# A nanobody against NADH-quinone oxidoreductase subunit C

A tryptophan stands out from one strand of this target, with leucines and a valine nearby and an arginine, a lysine and a histidine around the same site. The protein is NADH-quinone oxidoreductase subunit C from Thermoprotei, or possibly one domain of it, and the binder is a 114-residue nanobody.

Target sequence: MEELGNECSLQPIGPYRYQCIIEKEKIRGLAHRLSAMETTFLLLTATDYPDEKKFELTYVFWNHASKSLIIIKTHVNRDSPQIDTISDLFPGATYSEAEAYDLVGVDFIGNPHIKRGIFAPTDVVEKGIFPLRKDSGV

Starting nanobody: QVQLQESGGGLVQAGGSLRLSCAASGSISSEDPVGWYRQAPGKQREFVAISIDGETFYAGSVKGRFTISRDNAKNTVYLQMNSLEPEDTAVYYCNVVKNGVDYWGQGTQVTVSA

Predicted complex (target, then binder):
């Protein structure tokens, strides 16, 4: 298990699994550190918490040297859901970010492939709906 | 100590399927990470898939086409490869992590012809 700087103290949450919760403003610095360590981006998901007015972003990486899943969680304001892209450092994240934008409505600043309708059905996009939000009605 | 032996590689036409097997000489448990990596000529070994404690993850280039599975009772790991493309041509290596130690097979060649 490795320390990822002062902003992220990895906590074990199971065998070969470590988690850290960070402020969204730390994502670029952390991605830079991870990209410098033999690390593969595996998955990004966005979870809607309407009662808390936030989305939780979960980034999953595999670190080959430490043989660990590294799970990074951060939160964005549901009313202003923006975070910097990591797709320049981890090209594998490009489609995961585009999917989270199209289906949930989190904007990944700097991802050139962000647009509506890649994943969401045409009728949903025409209505201005993000279908995986818990209050979407779909 | 674990010894790994891959099998199931070969020559296949684009669009075809292959199933790779990796037999382990010792027991593997659901908590032991198992995975597949590949190395094409002149390139570094790259991640393909990993299975850990009931969850699976894939490289973006193979997601939706490849499926990792495991049968812990038989100490065997599988990689089902569908819709194969010439870019999938490589030596495929099985990996098991047990007690913090990597174990690797010797690899099996997969060649996908146009």
């Amino acid at each position: 298990m490795e320390e990822l700087g002062n902003e992220c103290s990895l906590q074990p949450i199971g065998p070969y699994r470590y988690q850290c919760i960070i402020e969204k403003e730390k994502i670029r610095g952390l991605a830079h550190r991870l990209s410098a360590m033999e690390t593969t981006f595996l998955l990004l998901t966005a979870t809607d918490y309407p009662d808390e007015k936030k989305f939780e972003l979960t980034y999953v990486f595999w670190n080959h040297a430490s043989k660990s899943l590294i799970i990074i969680k951060t939160h964005v304001n549901r009313d202003s859901p923006q975070i910097d892209t990591i797709s320049d450092l981890f090209p594998g994240a490009t489609y995961s970010e585009a999917e989270a934008y199209d289906l949930v409505g989190v904007d990944f600043i700097g991802n050139p492939h962000i647009k509506r309708g890649i994943f969401a059905p045409t009728d949903v996009v025409e209505k201005g709906i993000f279908p995986l939000r818990k209050d979407s009605g779909v | 100590q674990v010894q790994l032996q891959e099998s199931g590689g070969g020559l296949v036409q684009a669009g075809g399927s292959l199933r790779l097997s990796c037999a382990a000489s010792g027991s593997i448990s659901s908590e032991d990470p198992v995975g597949w990596y590949r190395q094409a000529p002149g390139k570094q070994r790259e991640f393909v898939a990993i299975s850990i404690d009931g969850e699976t993850f894939y490289a973006g280039s193979v997601k939706g086409r490849f499926t990792i599975s495991r049968d812990n009772a038989k100490n065997t790991v599988y990689l089902q490869m569908n819709s194969l493309e010439p870019e999938d041509t490589a030596v495929y290596y099985c990996n098991v992590v047990k007690n913090g130690v990597d174990y690797w097979g010797q690899g099996t060649q997969v060649t996908v012809s146009a």

Every structure and outcome here is computed, and none rests on a measured affinity. Numbering runs sequentially along each chain, without an antibody scheme.

That tryptophan is the target's W62. In the starting model it touches the nanobody's P33 and I50 and forms a hydrogen bond with framework residue Y37. The nanobody's F47 and F57 cover neighbouring, mostly hydrophobic surface, while its E55 and D102 form salt bridges with the target's R17 and K67, respectively. Each mutant is compared with the parent, meaning the best design so far.

## K98T and G100D

With K98T and G100D, the complex is predicted to form more readily. Both changes lie in CDR3. K98 only grazes the target's Y16, and T98 has no lasting contact. D100, like the glycine before it, brushes the target's Y16 and K67.

The contacts do not explain the gain. A more negative loop may suit the nearby K67, but neither change is tested alone. This mutant becomes the parent.

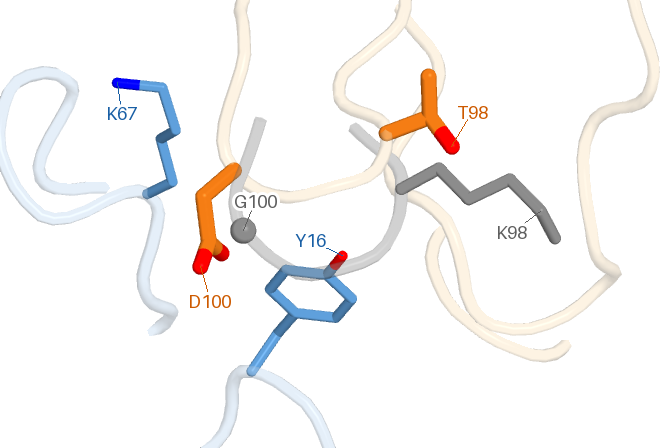
K98T and G100D near the target's Y16 and K67, with old side chains in gray, new ones in orange and target residues in blue. Here and below, any dashes link polar atoms that lie close in one sampled model; the text follows the consensus of the predictions, so the two can differ.

## F57L

For F57L, the consequence for complex formation is a large predicted loss. The parent's F57, in CDR2, lies against the target's L42, L43, V60 and L69. With leucine there, the model cannot place the nanobody reliably. Leucine is still hydrophobic, so the patch probably needs the reach and broad face of the ring. F57 stays.

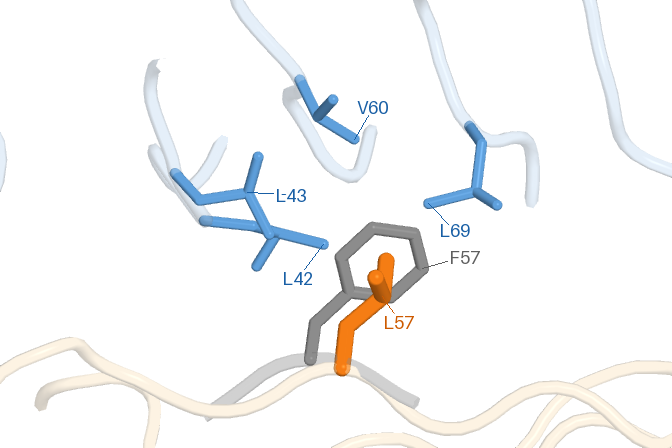
F57L beside the target's L42, L43, V60 and L69.

## F57S and V97W

The model suggests that F57S with V97W leaves affinity much lower than before, and it finds no dependable binding arrangement. Serine is too small and polar to cover F57's hydrophobic patch. In CDR3, tryptophan adds bulk where V97 rests against the target's K67. The leucine result makes position 57 a suspect, but either change could contribute, and neither is kept.

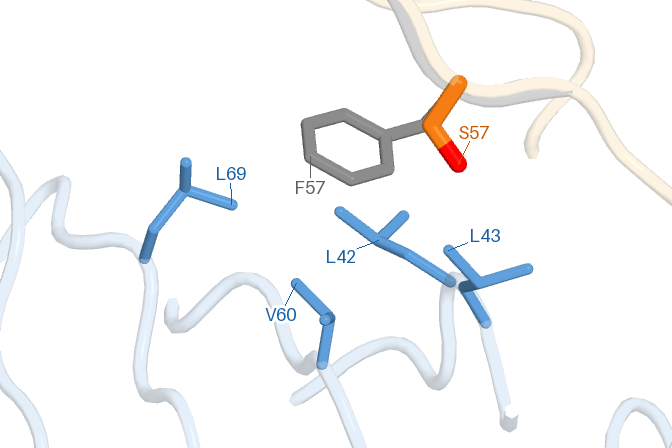
F57S, overlaid on the parent's pose, with the target's L42, L43, V60 and L69.

## I52Y

Upon the I52Y change, the complex is expected to form far less readily. In the parent, this CDR2 isoleucine touches the target's W62 and L69 and makes a backbone hydrogen bond with R17. The mutant's placement is uncertain. A long, rigid tyrosine may not fit where the backbone already runs so close to the target. The parent is unchanged.

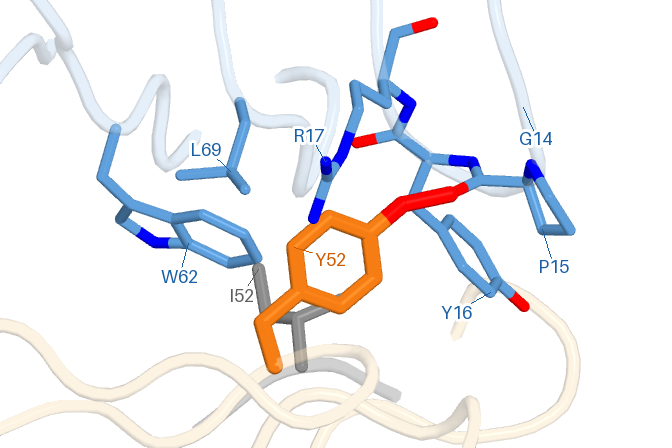
I52Y among the target's P15, Y16, R17, W62 and L69.

## D102W

D102W brings a large predicted loss in complex formation. The parent's D102, in CDR3, lies against the target's K67 and pairs with its charge, whereas the mutant has no reliable docked position. Tryptophan removes the charge and adds a big ring, and this result alone cannot say which matters. The change is dropped.

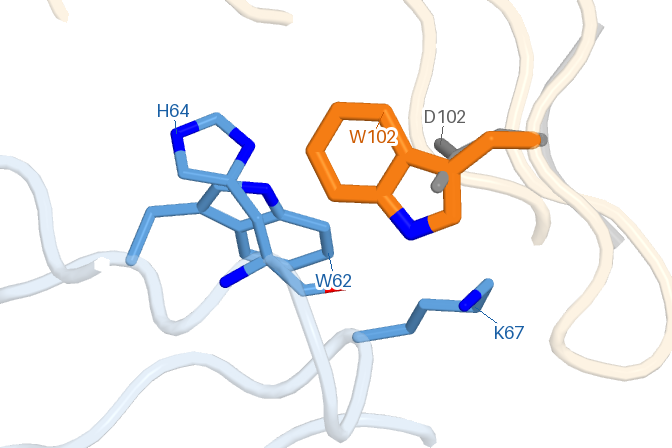
D102W, superimposed on the parent's pose, near the target's W62, H64 and K67.

## D32Y

According to the model, D32Y leaves affinity lower than before. This CDR1 position only skims the target's Y16, whether it holds aspartate or tyrosine. The nanobody's V97 even gains a contact with the target's W62, so the contacts offer no clear reason for the decline. D32 stays.

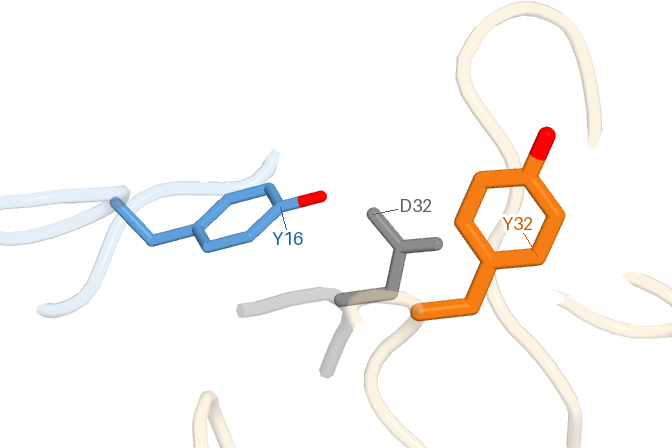
D32Y next to the target's Y16.

## D100Q and D102Y

With D100Q and D102Y, the complex is predicted to form much less readily, and no convincing arrangement emerges. The parent's D100 lightly touches the target's Y16 and K67, and D102 makes the salt bridge with that lysine. The mutant removes both negative charges and again puts a ring at 102. These effects cannot be separated here, and both changes are discarded.

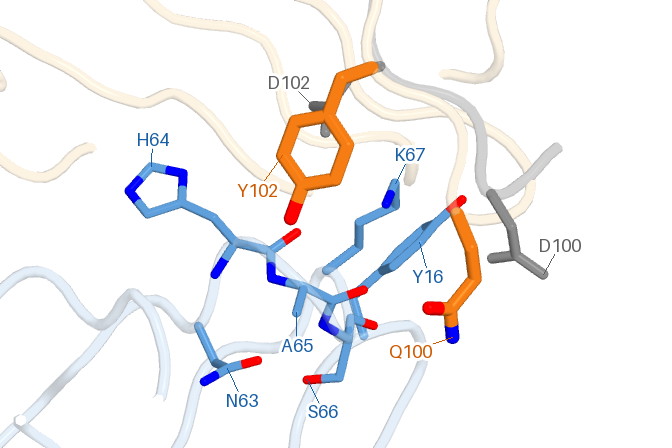
D100Q and D102Y, laid over the parent's pose, with the target's Y16, H64 and K67.

## D102N

For D102N, the computed effect on complex formation is essentially nil. Asparagine is about the size of aspartate but neutral. It gives up the target's K67 and forms a hydrogen bond with the backbone of H64. Elsewhere, the nanobody's W104 gains contact with H64, and its I50 loses contact with the target's L42.

The salt bridge therefore looks replaceable, though the new contacts may be compensating. With no gain, the parent keeps D102.

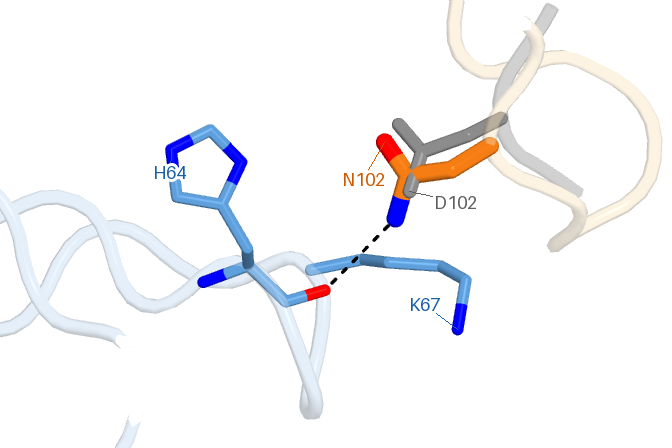
D102N beside the target's H64 and K67.

## D102S

The model suggests that D102S leaves affinity about where it was. Serine still rests against the target's K67, without the salt bridge and without asparagine's hydrogen bond to H64. Since both small, neutral residues are tolerated, bulk is the likelier problem with tryptophan. The parent stays.

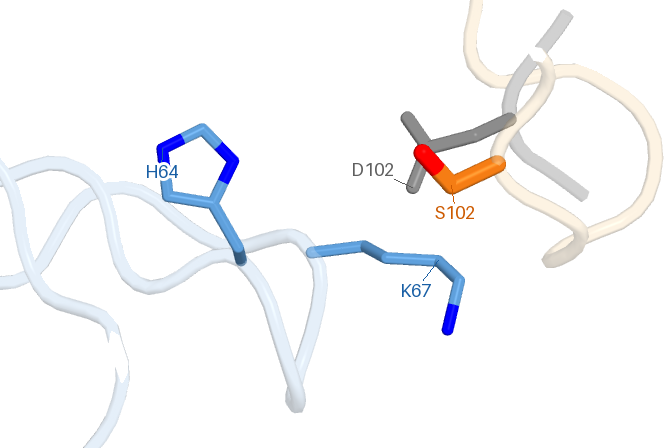
D102S with the target's H64 and K67.

## D32Y and D100E

Upon combining D32Y with D100E, the complex is expected to form far less readily, and its geometry becomes uncertain. In the parent, both aspartates make only glancing contact with the target's Y16, and D100 also brushes K67.

D32Y alone causes a milder decline, so glutamate may add to it despite keeping the charge. D100E is not tested alone, however, and such faint contacts explain little. Neither change is kept.

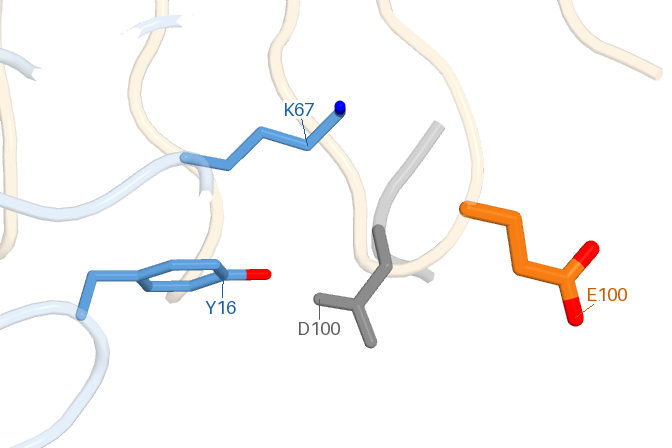
D100E, overlaid on the parent's pose, near the target's Y16 and K67.

## D53A

D53A makes no real difference to predicted complex formation. At this CDR2 position, aspartate and alanine both just graze the target's R17, while the nanobody's I50 loses its contact with the target's L42. An acid near an arginine need not be paired with it, and D53 seems to contribute little in this parent. It remains in place.

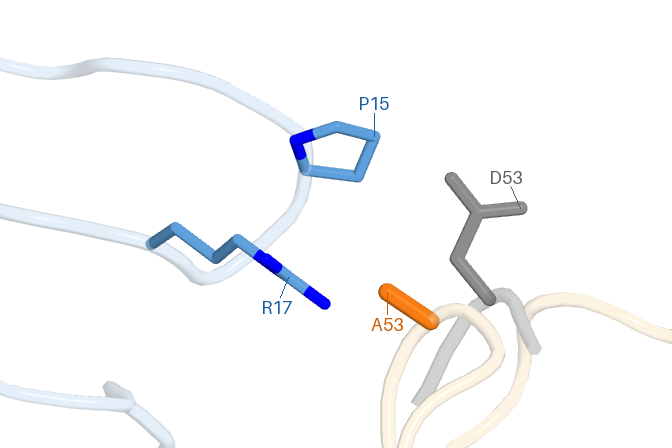
D53A near the target's P15 and R17.

## V97Y and V101R

The model puts affinity with V97Y and V101R much lower than before and settles on no trustworthy placement. In the parent's CDR3, V97 sits against the target's K67, and V101 only brushes it. Tyrosine could crowd the lysine and arginine could repel it, but the pair does not tell us which, if either, is responsible. Both valines stay.

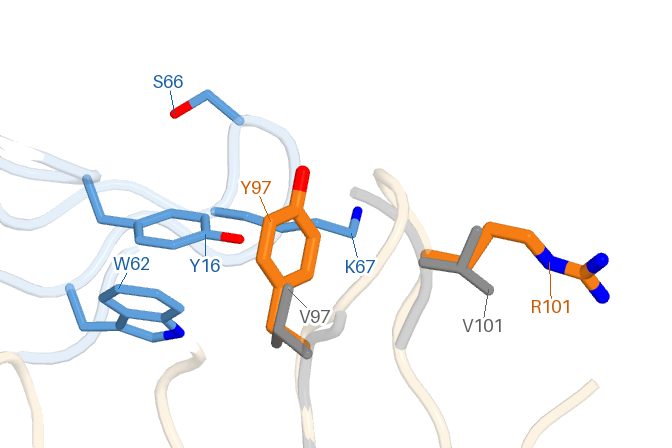
V97Y and V101R, superimposed on the parent's pose, with the target's Y16, W62 and K67.

## D102Y

With D102Y alone, the complex is predicted to form less readily. In place of the parent's defined contact and salt bridge with the target's K67, the model gives no reliable arrangement. Tyrosine and tryptophan both fare worse here while asparagine and serine hold level, which points to limited room. The drop is smaller than with D100Q included, hinting that D100 helps, at least in that combination. The change is dropped.

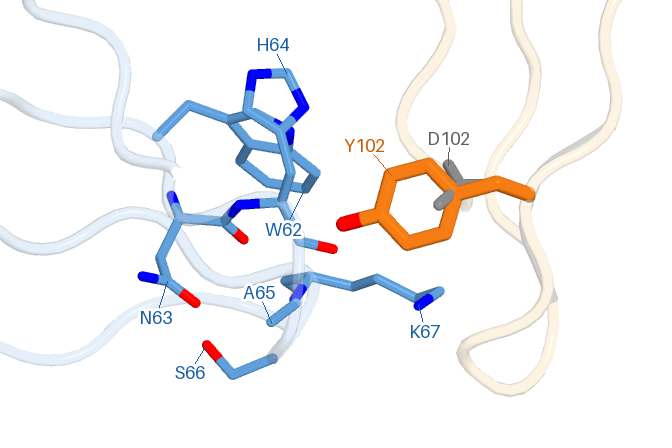
D102Y, laid over the parent's pose, near the target's W62, H64 and K67.

## I50F

For I50F, the consequence for complex formation is a predicted gain. This CDR2 position touches the target's L42 and W62 both before and after the change. Phenylalanine plausibly fills the space more fully and gives the tryptophan an aromatic partner.

Its neighbours adjust. The nanobody's I52 leaves the target's W62 and L69 and picks up Y16, and F57 also loses L69. This mutant becomes the parent.

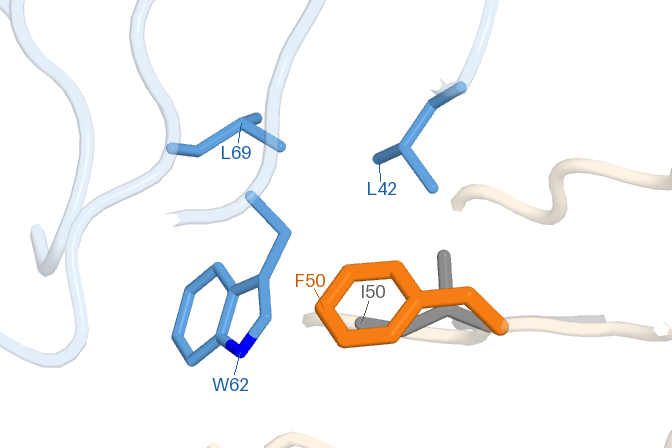
I50F with the target's L42, W62 and L69.

## I52V

The model suggests that I52V leaves affinity higher than before. In the new parent, I52 lies against the target's Y16 and R17. Valine, one carbon smaller, keeps Y16 and trades R17 for L69. The nanobody's F57 also regains L69, and its D53 comes to rest on the target's P15 and Y16.

A smaller side chain may let CDR2 settle closer, consistent with the earlier loss from tyrosine. Valine is tested only alongside F50, so the benefit may depend on it. The change is kept.

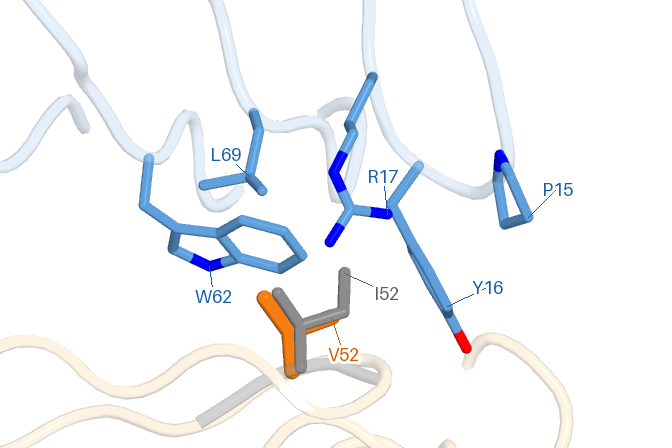
I52V among the target's P15, Y16, R17, W62 and L69.

## The complete design

The best design overall carries I50F, I52V, K98T and G100D. Its predicted binding is far better than the starting nanobody's, and its interface is modelled with confidence.

Final nanobody: QVQLQESGGGLVQAGGSLRLSCAASGSISSEDPVGWYRQAPGKQREFVAFSVDGETFYAGSVKGRFTISRDNAKNTVYLQMNSLEPEDTAVYYCNVVTNDVDYWGQGTQVTVSA

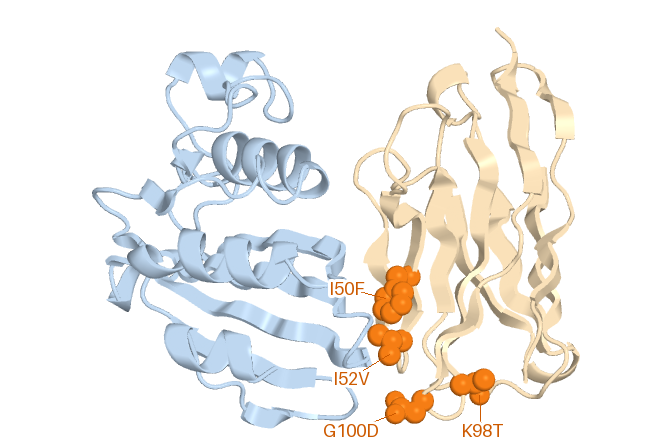
The whole final complex, with the target in pale blue, the nanobody in pale orange and side chains that differ from the start as orange spheres.

## What this target wants

The predictions favor a hydrophobic core built on CDR2: phenylalanine at 57 over the target's L42, L43, V60 and L69, another at 50 against L42 and W62, and a compact valine at 52 against Y16 and L69.

Around that core, the nanobody's P33 meets the target's Y16 and W62, F47 covers T40 and L42, and Y37 and W104 touch H64. E55 and, in the final model, D53 pair with the target's R17. Of these surrounding positions only 53 is varied, so their needs are inferred mainly from structure.

Near the target's K67, the predictions favor keeping V97, the T98 and D100 pair, and a small polar residue at 102, charged or not. They argue against shrinking F57, against tyrosine at 32 or 52, and against large rings at 102. Extra bulk at 97 and a positive charge at 101 also look risky, though both are tested only in combination with other changes.